# A nanobody against a Lachnospiraceae TRASH domain-containing protein

Target sequence: MKEAHCKHCGKRIYNDEIALNIKIFGKQVGYIRCYDCLSEFLGCKSDKLRKTSLFYKNTGCSIFQVKYTYEGEPNE

Starting nanobody (VHH): QVQLVESGGGLVQAGGSLRLSCAASRRMFGFNIYAWFRQAPGKEREFVAKIYSTDGSTTYGDSVKGRFTISRDNAEYLVYLQMDSLKPEDTAVYYCAAGYAALLVDGNEDDYYWGQGTQVTVSS

Here is the predicted structure of the unmutated complex.
């Protein structure tokens, strides 16, 4: 399966980063950023974003339960 | 840097009206909550009003319901607080706040982006 990369800086990103971008901007988001680039874009701390992703995972948010293969597309 | 700037504060007599405005220092993508809070000296910060930009729904604190109206100008990314029938008890520093619903899940007010505040003084 293809690895996902931050659209801004190119670093490898993982499922929780993809899910958080979708949660914030909606399912149609096409420009997925890693936590560092996303925090810079939003003007917040990257630690806040990581904690927020953990909160959604621990409470069972379905967006965070989907496995993504590339740039937010669901893996069958 | 994201900064919110309030304006329109001042001195007004009881029974009067005042309109506060809030503008972002630069365009912010994806904000979908805008709110006003206030804090009187020696008191805890109090929720005043909130608007969701996605559907325009609003919520008001009990002490201002029926007297205050929150609104926004989509084209200019401006948020307003119309304050009518003002009382001396409304005297406070009023803060504009904005954020993302997805990032405000634990109710922590520190997760809003905050303005510096504008003073509203209501004389009797």
């Amino acid at each position: 399966m293809k690895e996902a990369h931050c659209k801004h800086c190119g670093k490898r990103i993982y499922n929780d980063e993809i899910a958080l971008n979708i949660k914030i901007f909606g399912k149609q988001v096409g420009y997925i950023r890693c936590y560092d680039c996303l925090s810079e874009f939003l003007g917040c701390k990257s630690d806040k974003l990581r904690k927020t992703s953990l909160f959604y995972k621990n409470t069972g948010c379905s967006i965070f339960q989907v496995k993504y293969t590339y740039e937010g597309e669901p893996n069958e | 840097q994201v900064q919110l700037v309030e304006s329109g504060g001042g001195l007004v007599q009881a029974g009067g009206s005042l309109r506060l405005s809030c503008a972002a220092s630069r365009r912010m993508f994806g904000f979908n909550i805008y709110a006003w809070f206030r804090q009187a000296p020696g008191k805890e910060r109090e929720f005043v009003a909130k608007i969701y930009s996605t559907d325009g729904s609003t919520t008001y604190g009990d002490s201002v319901k029926g007297r205050f109206t929150i609104s926004r100008d989509n084209a200019e990314y401006l948020v307003y607080l119309q304050m009518d029938s003002l009382k001396p008890e409304d005297t406070a520093v009023y803060y504009c706040a904005a954020g993302y619903a997805a990032l405000l899940v634990d109710g922590n007010e520190d997760d809003y982006y905050w303005g510096q505040g504008t003073q509203v003084t209501v004389s009797s």

The target was a TRASH domain-containing protein from Lachnospiraceae, possibly just one domain of it. The site was mostly helical, with a hydrophobic surface formed by target I24, F41, L42, L49, F55 and Y56, together with T52 and the lysines K23 and K48. All structures and binding effects described here came from calculation, not experiment. Residues are numbered sequentially along each chain, not by an antibody scheme.

The starting binder engaged this surface chiefly through CDR3. Its Y100 lay against target I24 and L42, its A102 against K23 and I24, its L103 against I24, L49 and T52, and its V105 against F55 and Y56. Binder D111 formed a salt bridge with target K48, and binder Y113 hydrogen-bonded to the backbone of target L42. Each round was built on and compared with the best design so far, called the parent.

## CDR1 and the middle of CDR3

Round 1 changed F to Y at position 29, in CDR1, and predicted binding was essentially unchanged. The phenylalanine had rested on target F41, whereas the tyrosine only grazed target F25. That aromatic contact apparently counted for little, and the parent was retained.

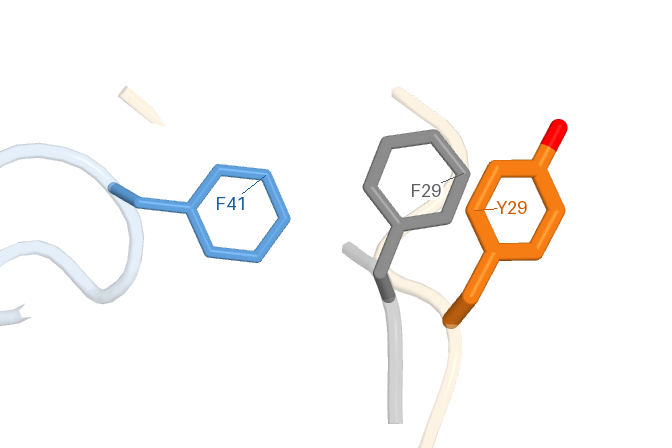
F to Y at position 29 near target F41, with the old side chain gray, the new one orange and target residues blue. Only one of the repeated predictions is pictured each time, with dashes for its possible hydrogen bonds; the text follows the consensus of the predictions, so the two can differ.

Round 2 combined F to Y at position 29 with A to T at position 102, in CDR3, and the calculation strongly disfavored the pair. Besides touching target K23 and I24, binder A102 had made a backbone hydrogen bond to target Y56. The variant could not be placed reliably on the target. Since the tyrosine alone had been neutral, the larger, branched threonine was the likely cause.

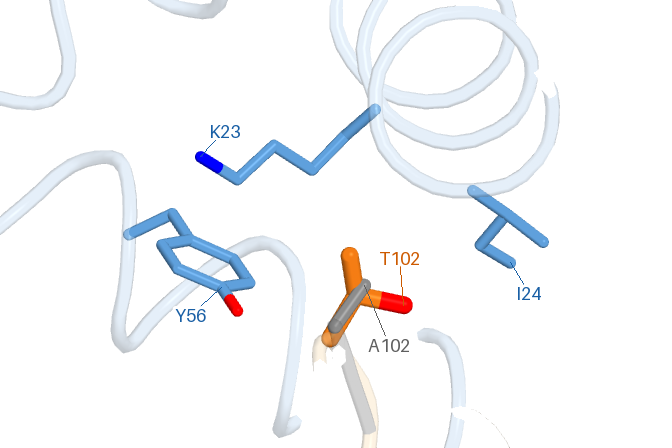
A to T at position 102, with target K23, I24 and Y56.

In round 3, F to K at position 31 and L to M at position 103 greatly improved predicted binding. In CDR1, F31 had had no stable contact, while K31 made a backbone-to-backbone hydrogen bond with target I24. In CDR3, M103 kept the leucine's contacts with target I24, L49 and T52, and lay against K48 in place of a backbone hydrogen bond to it. A flexible, unbranched methionine may fit well along a lysine's aliphatic stem, though neither change was tested alone.

Elsewhere, binder R26 replaced F29 on target F41, binder A102 gained packing against target Y56, and binder D111 lost its packing against target K48. This design became the parent.

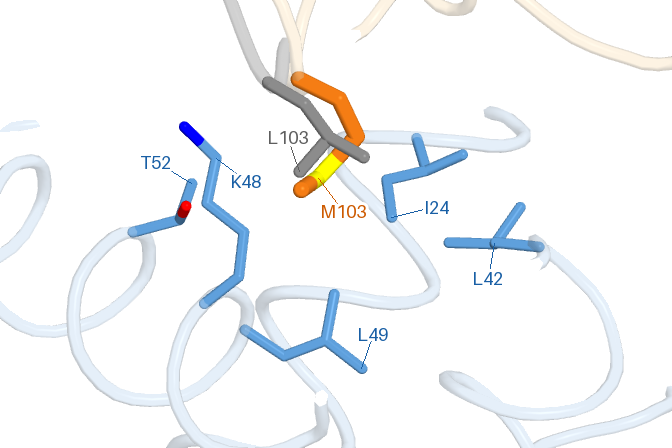
L to M at position 103, among target I24, L42, K48, L49 and T52.

Round 4 made two CDR3 changes, V to I at position 105 and N to S at position 108, and predicted binding was reduced. The valine had sat on target F55 and Y56; the isoleucine met K51, T52 and F55 instead. Binder A102 also lost its packing against Y56, and the hydrogen bond from binder K31 disappeared. Position 108 had no lasting contact in either form, so the isoleucine was the more plausible cause.

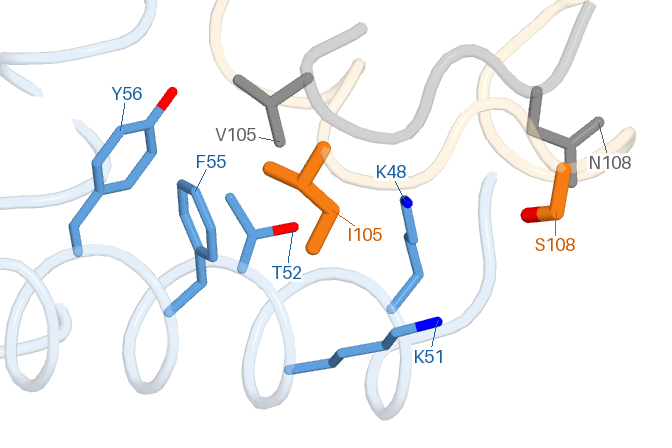
V to I at position 105 and N to S at position 108, with target K48, K51, T52, F55 and Y56.

## The CDR3 tyrosines at target L42

Round 5 changed Y to G at position 100 and Y to V at position 113, which sharply reduced predicted binding. In the parent, Y100 covered target I24, F25 and L42, while Y113 both touched L42 and hydrogen-bonded to its backbone. No dependable pose emerged, plausibly because both rings and that bond had been removed at once.

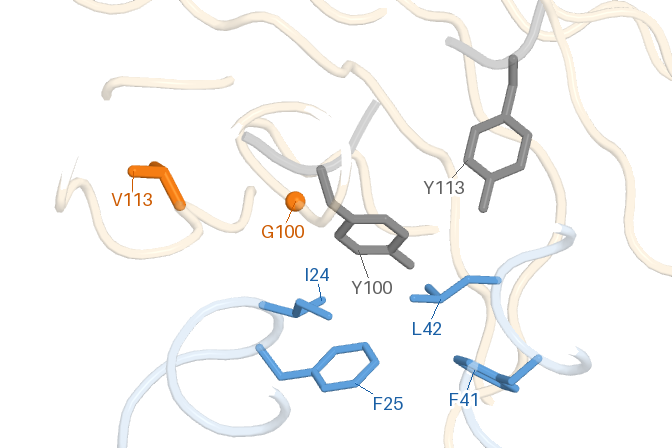
Y to G at position 100 and Y to V at position 113, with target I24, F25, F41 and L42.

Round 6, with Y to N at position 100 and Y to L at position 113, was also strongly disfavored by the calculation. Again the binder had no clear placement. Asparagine is a small, polar substitute for a ring on a hydrophobic patch, and a leucine side chain cannot donate a hydrogen bond. Either deficit could have contributed.

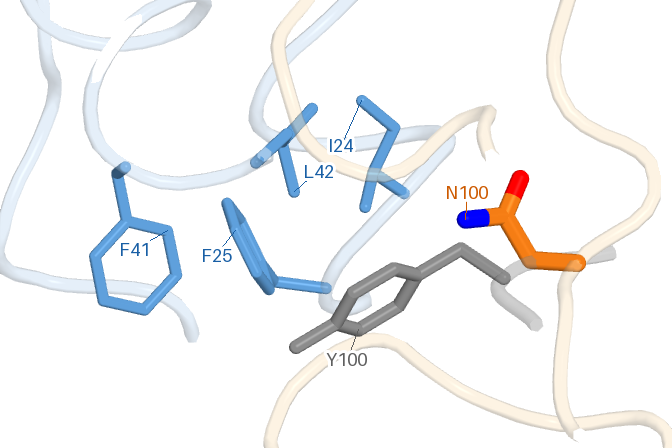
Y to N at position 100, laid onto the parent's pose beside target I24, F25, F41 and L42.

## Around target I24 and Y56

Round 7 paired G to W at position 30 with V to A at position 105, and predicted binding fell steeply. Binder G30, in CDR1, had only brushed target I24 and F25, while V105 had covered target F55 and Y56. With no trustworthy pose for the variant, added bulk in one loop could not be separated from lost hydrophobic surface in the other.

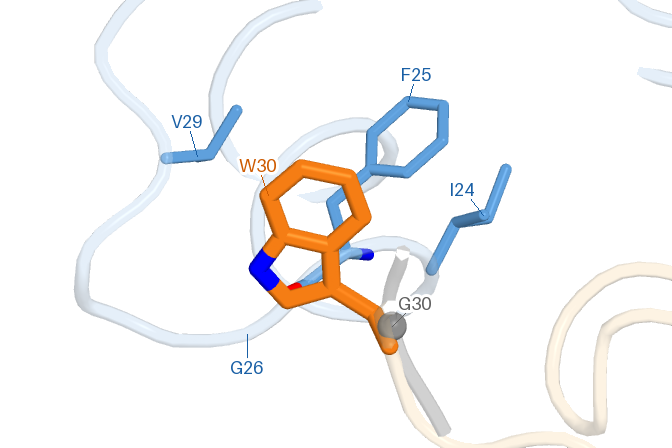
G to W at position 30, laid onto the parent's pose beside target I24, F25, G26 and V29.

In round 8, a single change of A to Y at position 102 was heavily disfavored by the calculation. The alanine had nestled among target K23, I24 and Y56, close enough for its backbone to hydrogen-bond to Y56. The variant found no convincing pose, suggesting that there was no room for a ring.

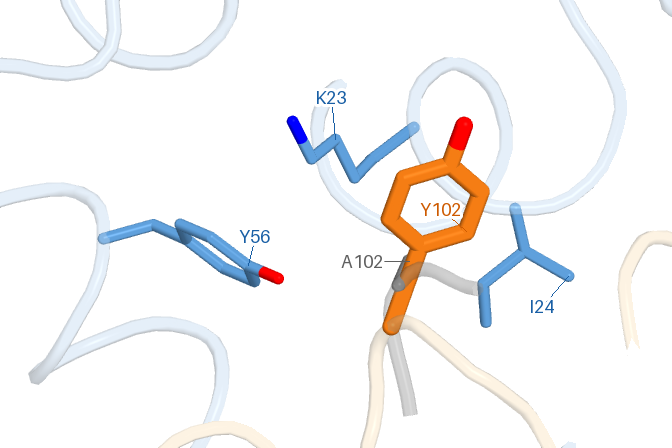
A to Y at position 102, with target K23, I24 and Y56.

Round 9 brought A to S at position 102 and D to E at position 106, and predicted binding was greatly reduced. Binder D106 had formed a salt bridge with target K48; the variant's contacts could not be assigned with confidence. Serine may have put a hydroxyl into a snug, largely nonpolar space, or the longer glutamate may have misplaced the charge.

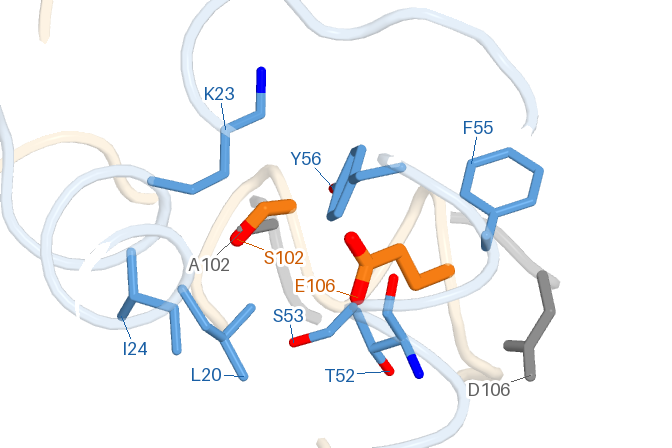
A to S at position 102 and D to E at position 106, laid onto the parent's pose with target residues including K23, I24, F55 and Y56.

## The target L42 backbone and the neighboring surface

Round 10 changed only Y to F at position 113, and the calculation strongly disfavored it. The ring still lay against target L42, but without the hydroxyl the hydrogen bond to that residue's backbone was gone. Binder R26 also came off target F41, and binder Y100 off target F25. The hydroxyl therefore seemed to help position the wider interface.

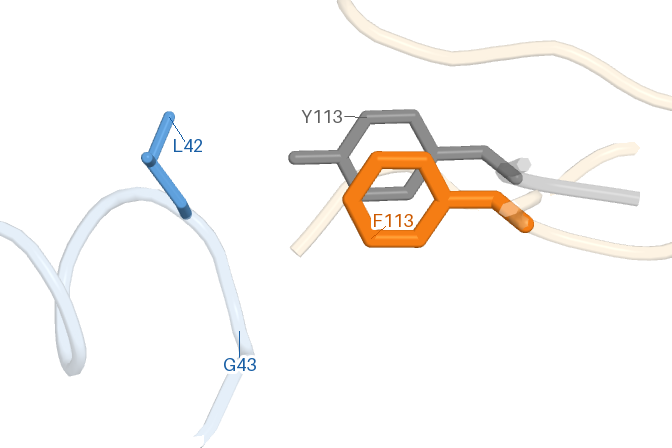
Y to F at position 113, with target L42 and G43.

In round 11, G to L at position 30 and A to K at position 102 greatly reduced predicted binding. Two very small residues next to target I24 had become large ones, and no reliable complex resulted. Crowding was a reasonable explanation, perhaps compounded by placing a positive charge near target K23.

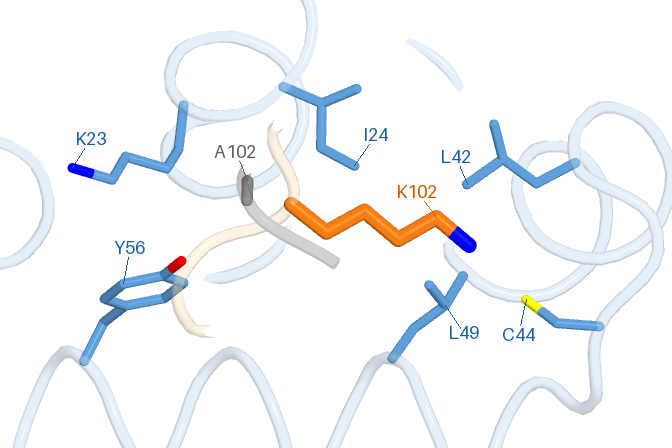
A to K at position 102, laid onto the parent's pose among target K23, I24, L42, C44, L49 and Y56.

Round 12 combined R to W at position 26 with Y to E at position 113, and was strongly disfavored by the calculation. The parent had used these residues against target F41 and L42, respectively, and the variant's placement was uncertain. A charged glutamate cannot stand in for tyrosine as a hydrogen-bond donor, although the tryptophan may have added to the loss.

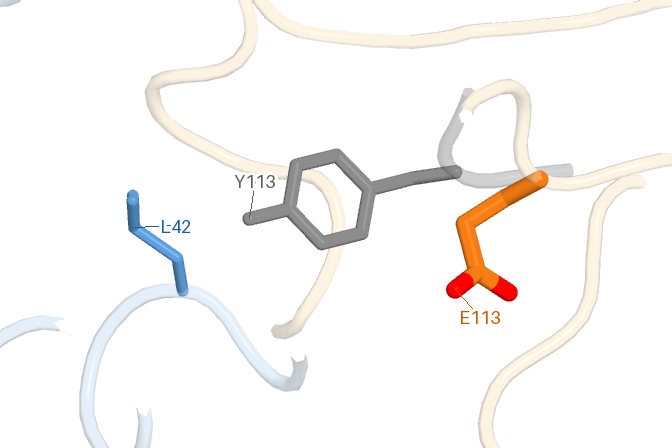
Y to E at position 113, beside target L42.

## The loops over target I24

Round 13 changed A to P at position 101 and M back to L at position 103, and predicted binding was reduced. Proline, like alanine, only skimmed target Y56. Leucine recovered the backbone hydrogen bond to target K48 but gave up the packing against it. Binder R26, Y100 and A102 also lost packing against target F41, F25 and Y56, respectively. This was consistent with a preference for methionine, but proline's constraint on the backbone could equally have been responsible.

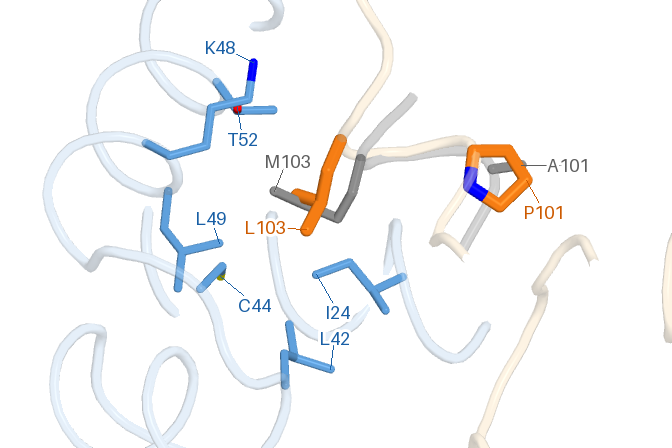
M to L at position 103 and A to P at position 101, with target I24, L42, C44, K48, L49 and T52.

Round 14 changed G to S at position 30, and predicted binding dropped sharply. The glycine's glancing contacts with target I24 and F25 did not explain so large an effect, and the variant had no well-defined pose. CDR1 may have needed a backbone conformation or close approach available only to glycine, which would also fit the tryptophan and leucine variants.

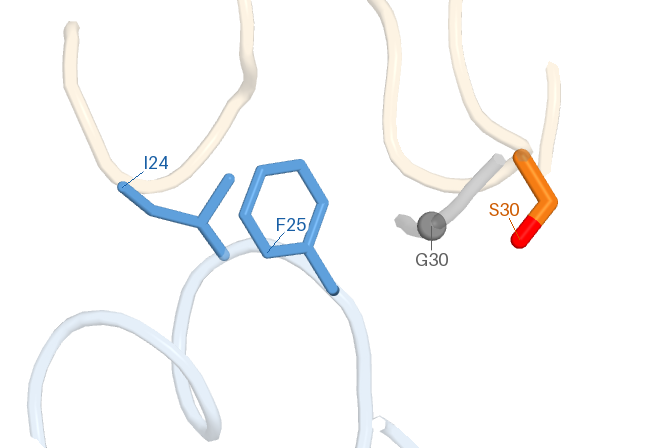
G to S at position 30, with target I24 and F25.

## CDR2 and the start of CDR1

In round 15, Y to D at position 52 of the binder, in CDR2, improved predicted binding. Neither residue made a persistent contact with the target, so the contacts did not account for the gain. The backbone hydrogen bond between binder K31 and target I24 was actually lost, suggesting that it was dispensable. This design became the parent.

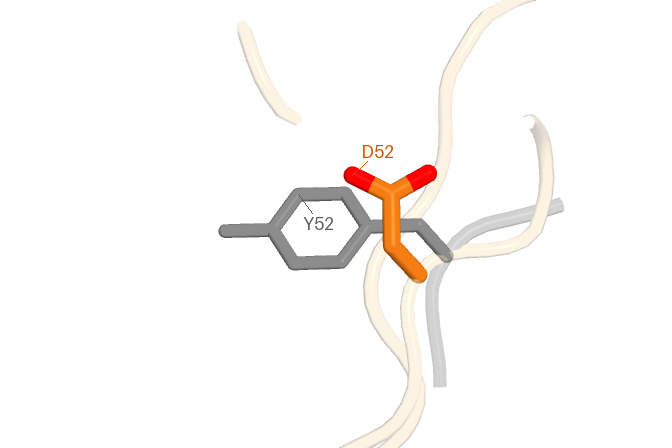
Y to D at binder position 52, with no target residue near enough to be drawn.

Round 16 made the change of R to W at position 26 on its own, and the calculation disfavored it. The arginine had leaned on target F41, whereas the tryptophan found no regular partner, and binder Q1 lost its contact with target G43. Arginine's long, flexible side chain may have reached the phenyl ring where a rigid indole could not.

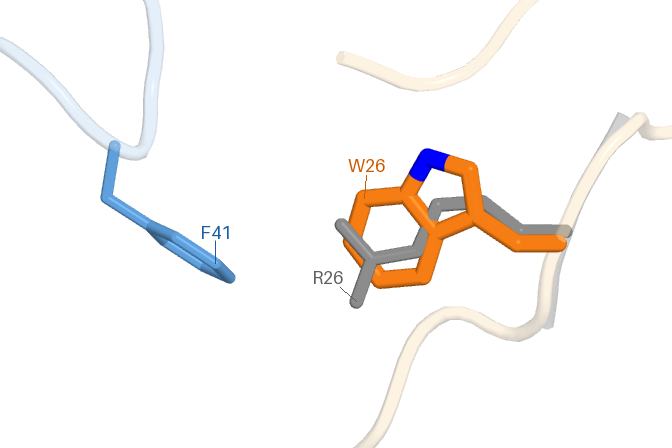
R to W at position 26, with target F41.

## CDR3 beside target K23 and Y56

Round 17 changed A to L at position 101, and predicted binding was greatly reduced. The alanine had lightly touched target Y56, but the leucine made no consistent contact. Binder A102 lost its packing against Y56, while binder M103 gained a backbone hydrogen bond to target K48 and binder V105 reached target T52. The larger residue seemed to have reseated the loop unfavorably.

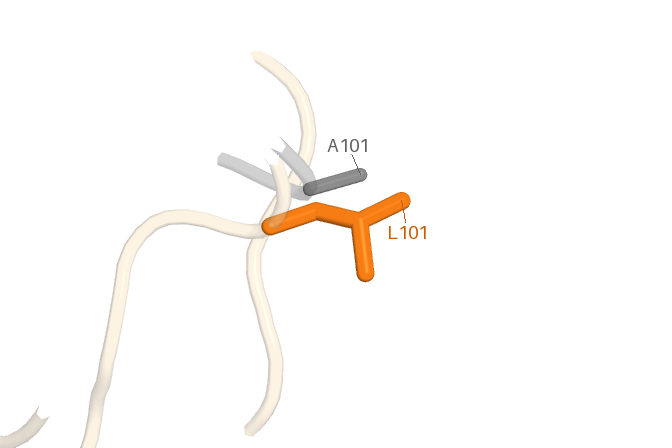
A to L at position 101, with no target residue near enough to be drawn.

Round 18 joined F to Y at position 29 with A to D at position 102, a pair strongly disfavored by the calculation. Binder Y29 settled on target F41, whereas F29 had only grazed I24 and F25. The aspartate formed a salt bridge with target K23 and kept the backbone hydrogen bond to Y56, but stopped packing against I24 and Y56.

The pose shifted, adding hydrogen bonds from binder R26, Y100 and M103 to target E40, L42 and K48, respectively. Binder Y100, however, left target I24 and F25, and binder Q1 left target G43. The new polar contacts apparently could not repay the lost hydrophobic packing.

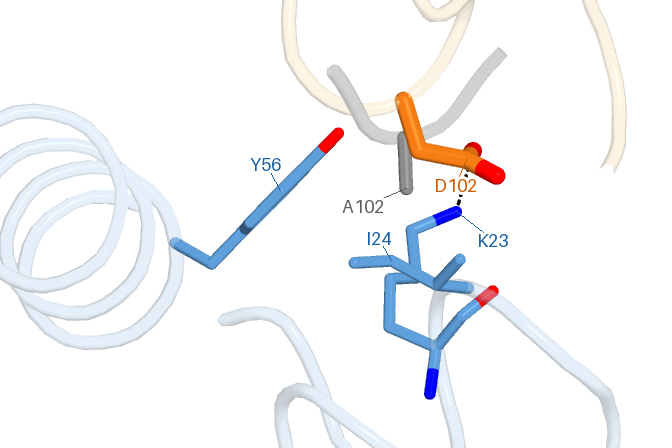
A to D at position 102, with target K23, I24 and Y56.

In round 19, A to V at position 102 sharply reduced predicted binding. Valine kept all of the alanine's partners, but the binder moved: its Y100 came away from target I24 and F25, and its M103 from I24. New hydrogen bonds from binder V2 and R26 to the target backbone at G43 and E40 did not compensate, nor did binder F29 returning to target F41. The extra bulk had probably levered the neighboring residues off I24.

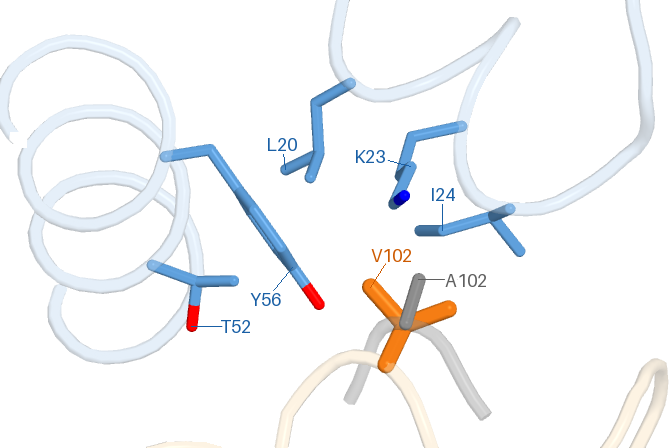
A to V at position 102, with target L20, K23, I24, T52 and Y56.

## What the target wanted from a binder

The best design was the one from round 15, which carried F to K at position 31, Y to D at position 52 and L to M at position 103. Its predicted binding was greatly improved over the start, and its interface was modelled with moderate confidence.

Final sequence: QVQLVESGGGLVQAGGSLRLSCAASRRMFGKNIYAWFRQAPGKEREFVAKIDSTDGSTTYGDSVKGRFTISRDNAEYLVYLQMDSLKPEDTAVYYCAAGYAAMLVDGNEDDYYWGQGTQVTVSS

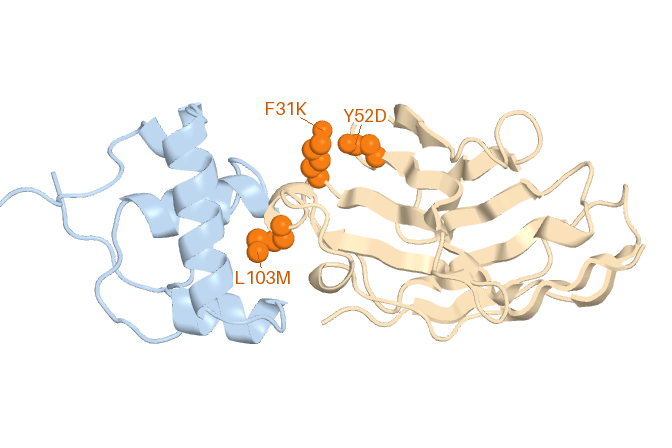
The whole final complex, with the target pale blue, the binder pale orange and the side chains that differ from the start as orange spheres.

The predictions favored a CDR3 seated closely around target I24. That meant an aromatic residue at binder position 100 across target I24, F25 and L42, alanine at 102 among K23, I24 and Y56, and tyrosine at 113 with its hydroxyl on the L42 backbone. The favored design also had a flexible methionine at 103 along target I24, K48, L49 and T52, valine at 105 on F55 and Y56, and aspartates at 106 and 111 paired with K48. Single changes supported the preferences at 102 and 113, whereas 100, 103, 105 and 106 were changed only in pairs, and 111 never.

Around that core, the calculation preferred glycine at binder position 30, alanine at 101, arginine at 26 against target F41 and, for no evident structural reason, aspartate at binder position 52. It disfavored enlarging positions 30, 101 or 102, removing the hydroxyl at 113, and gaining polar contacts at the expense of packing on target I24 and F25.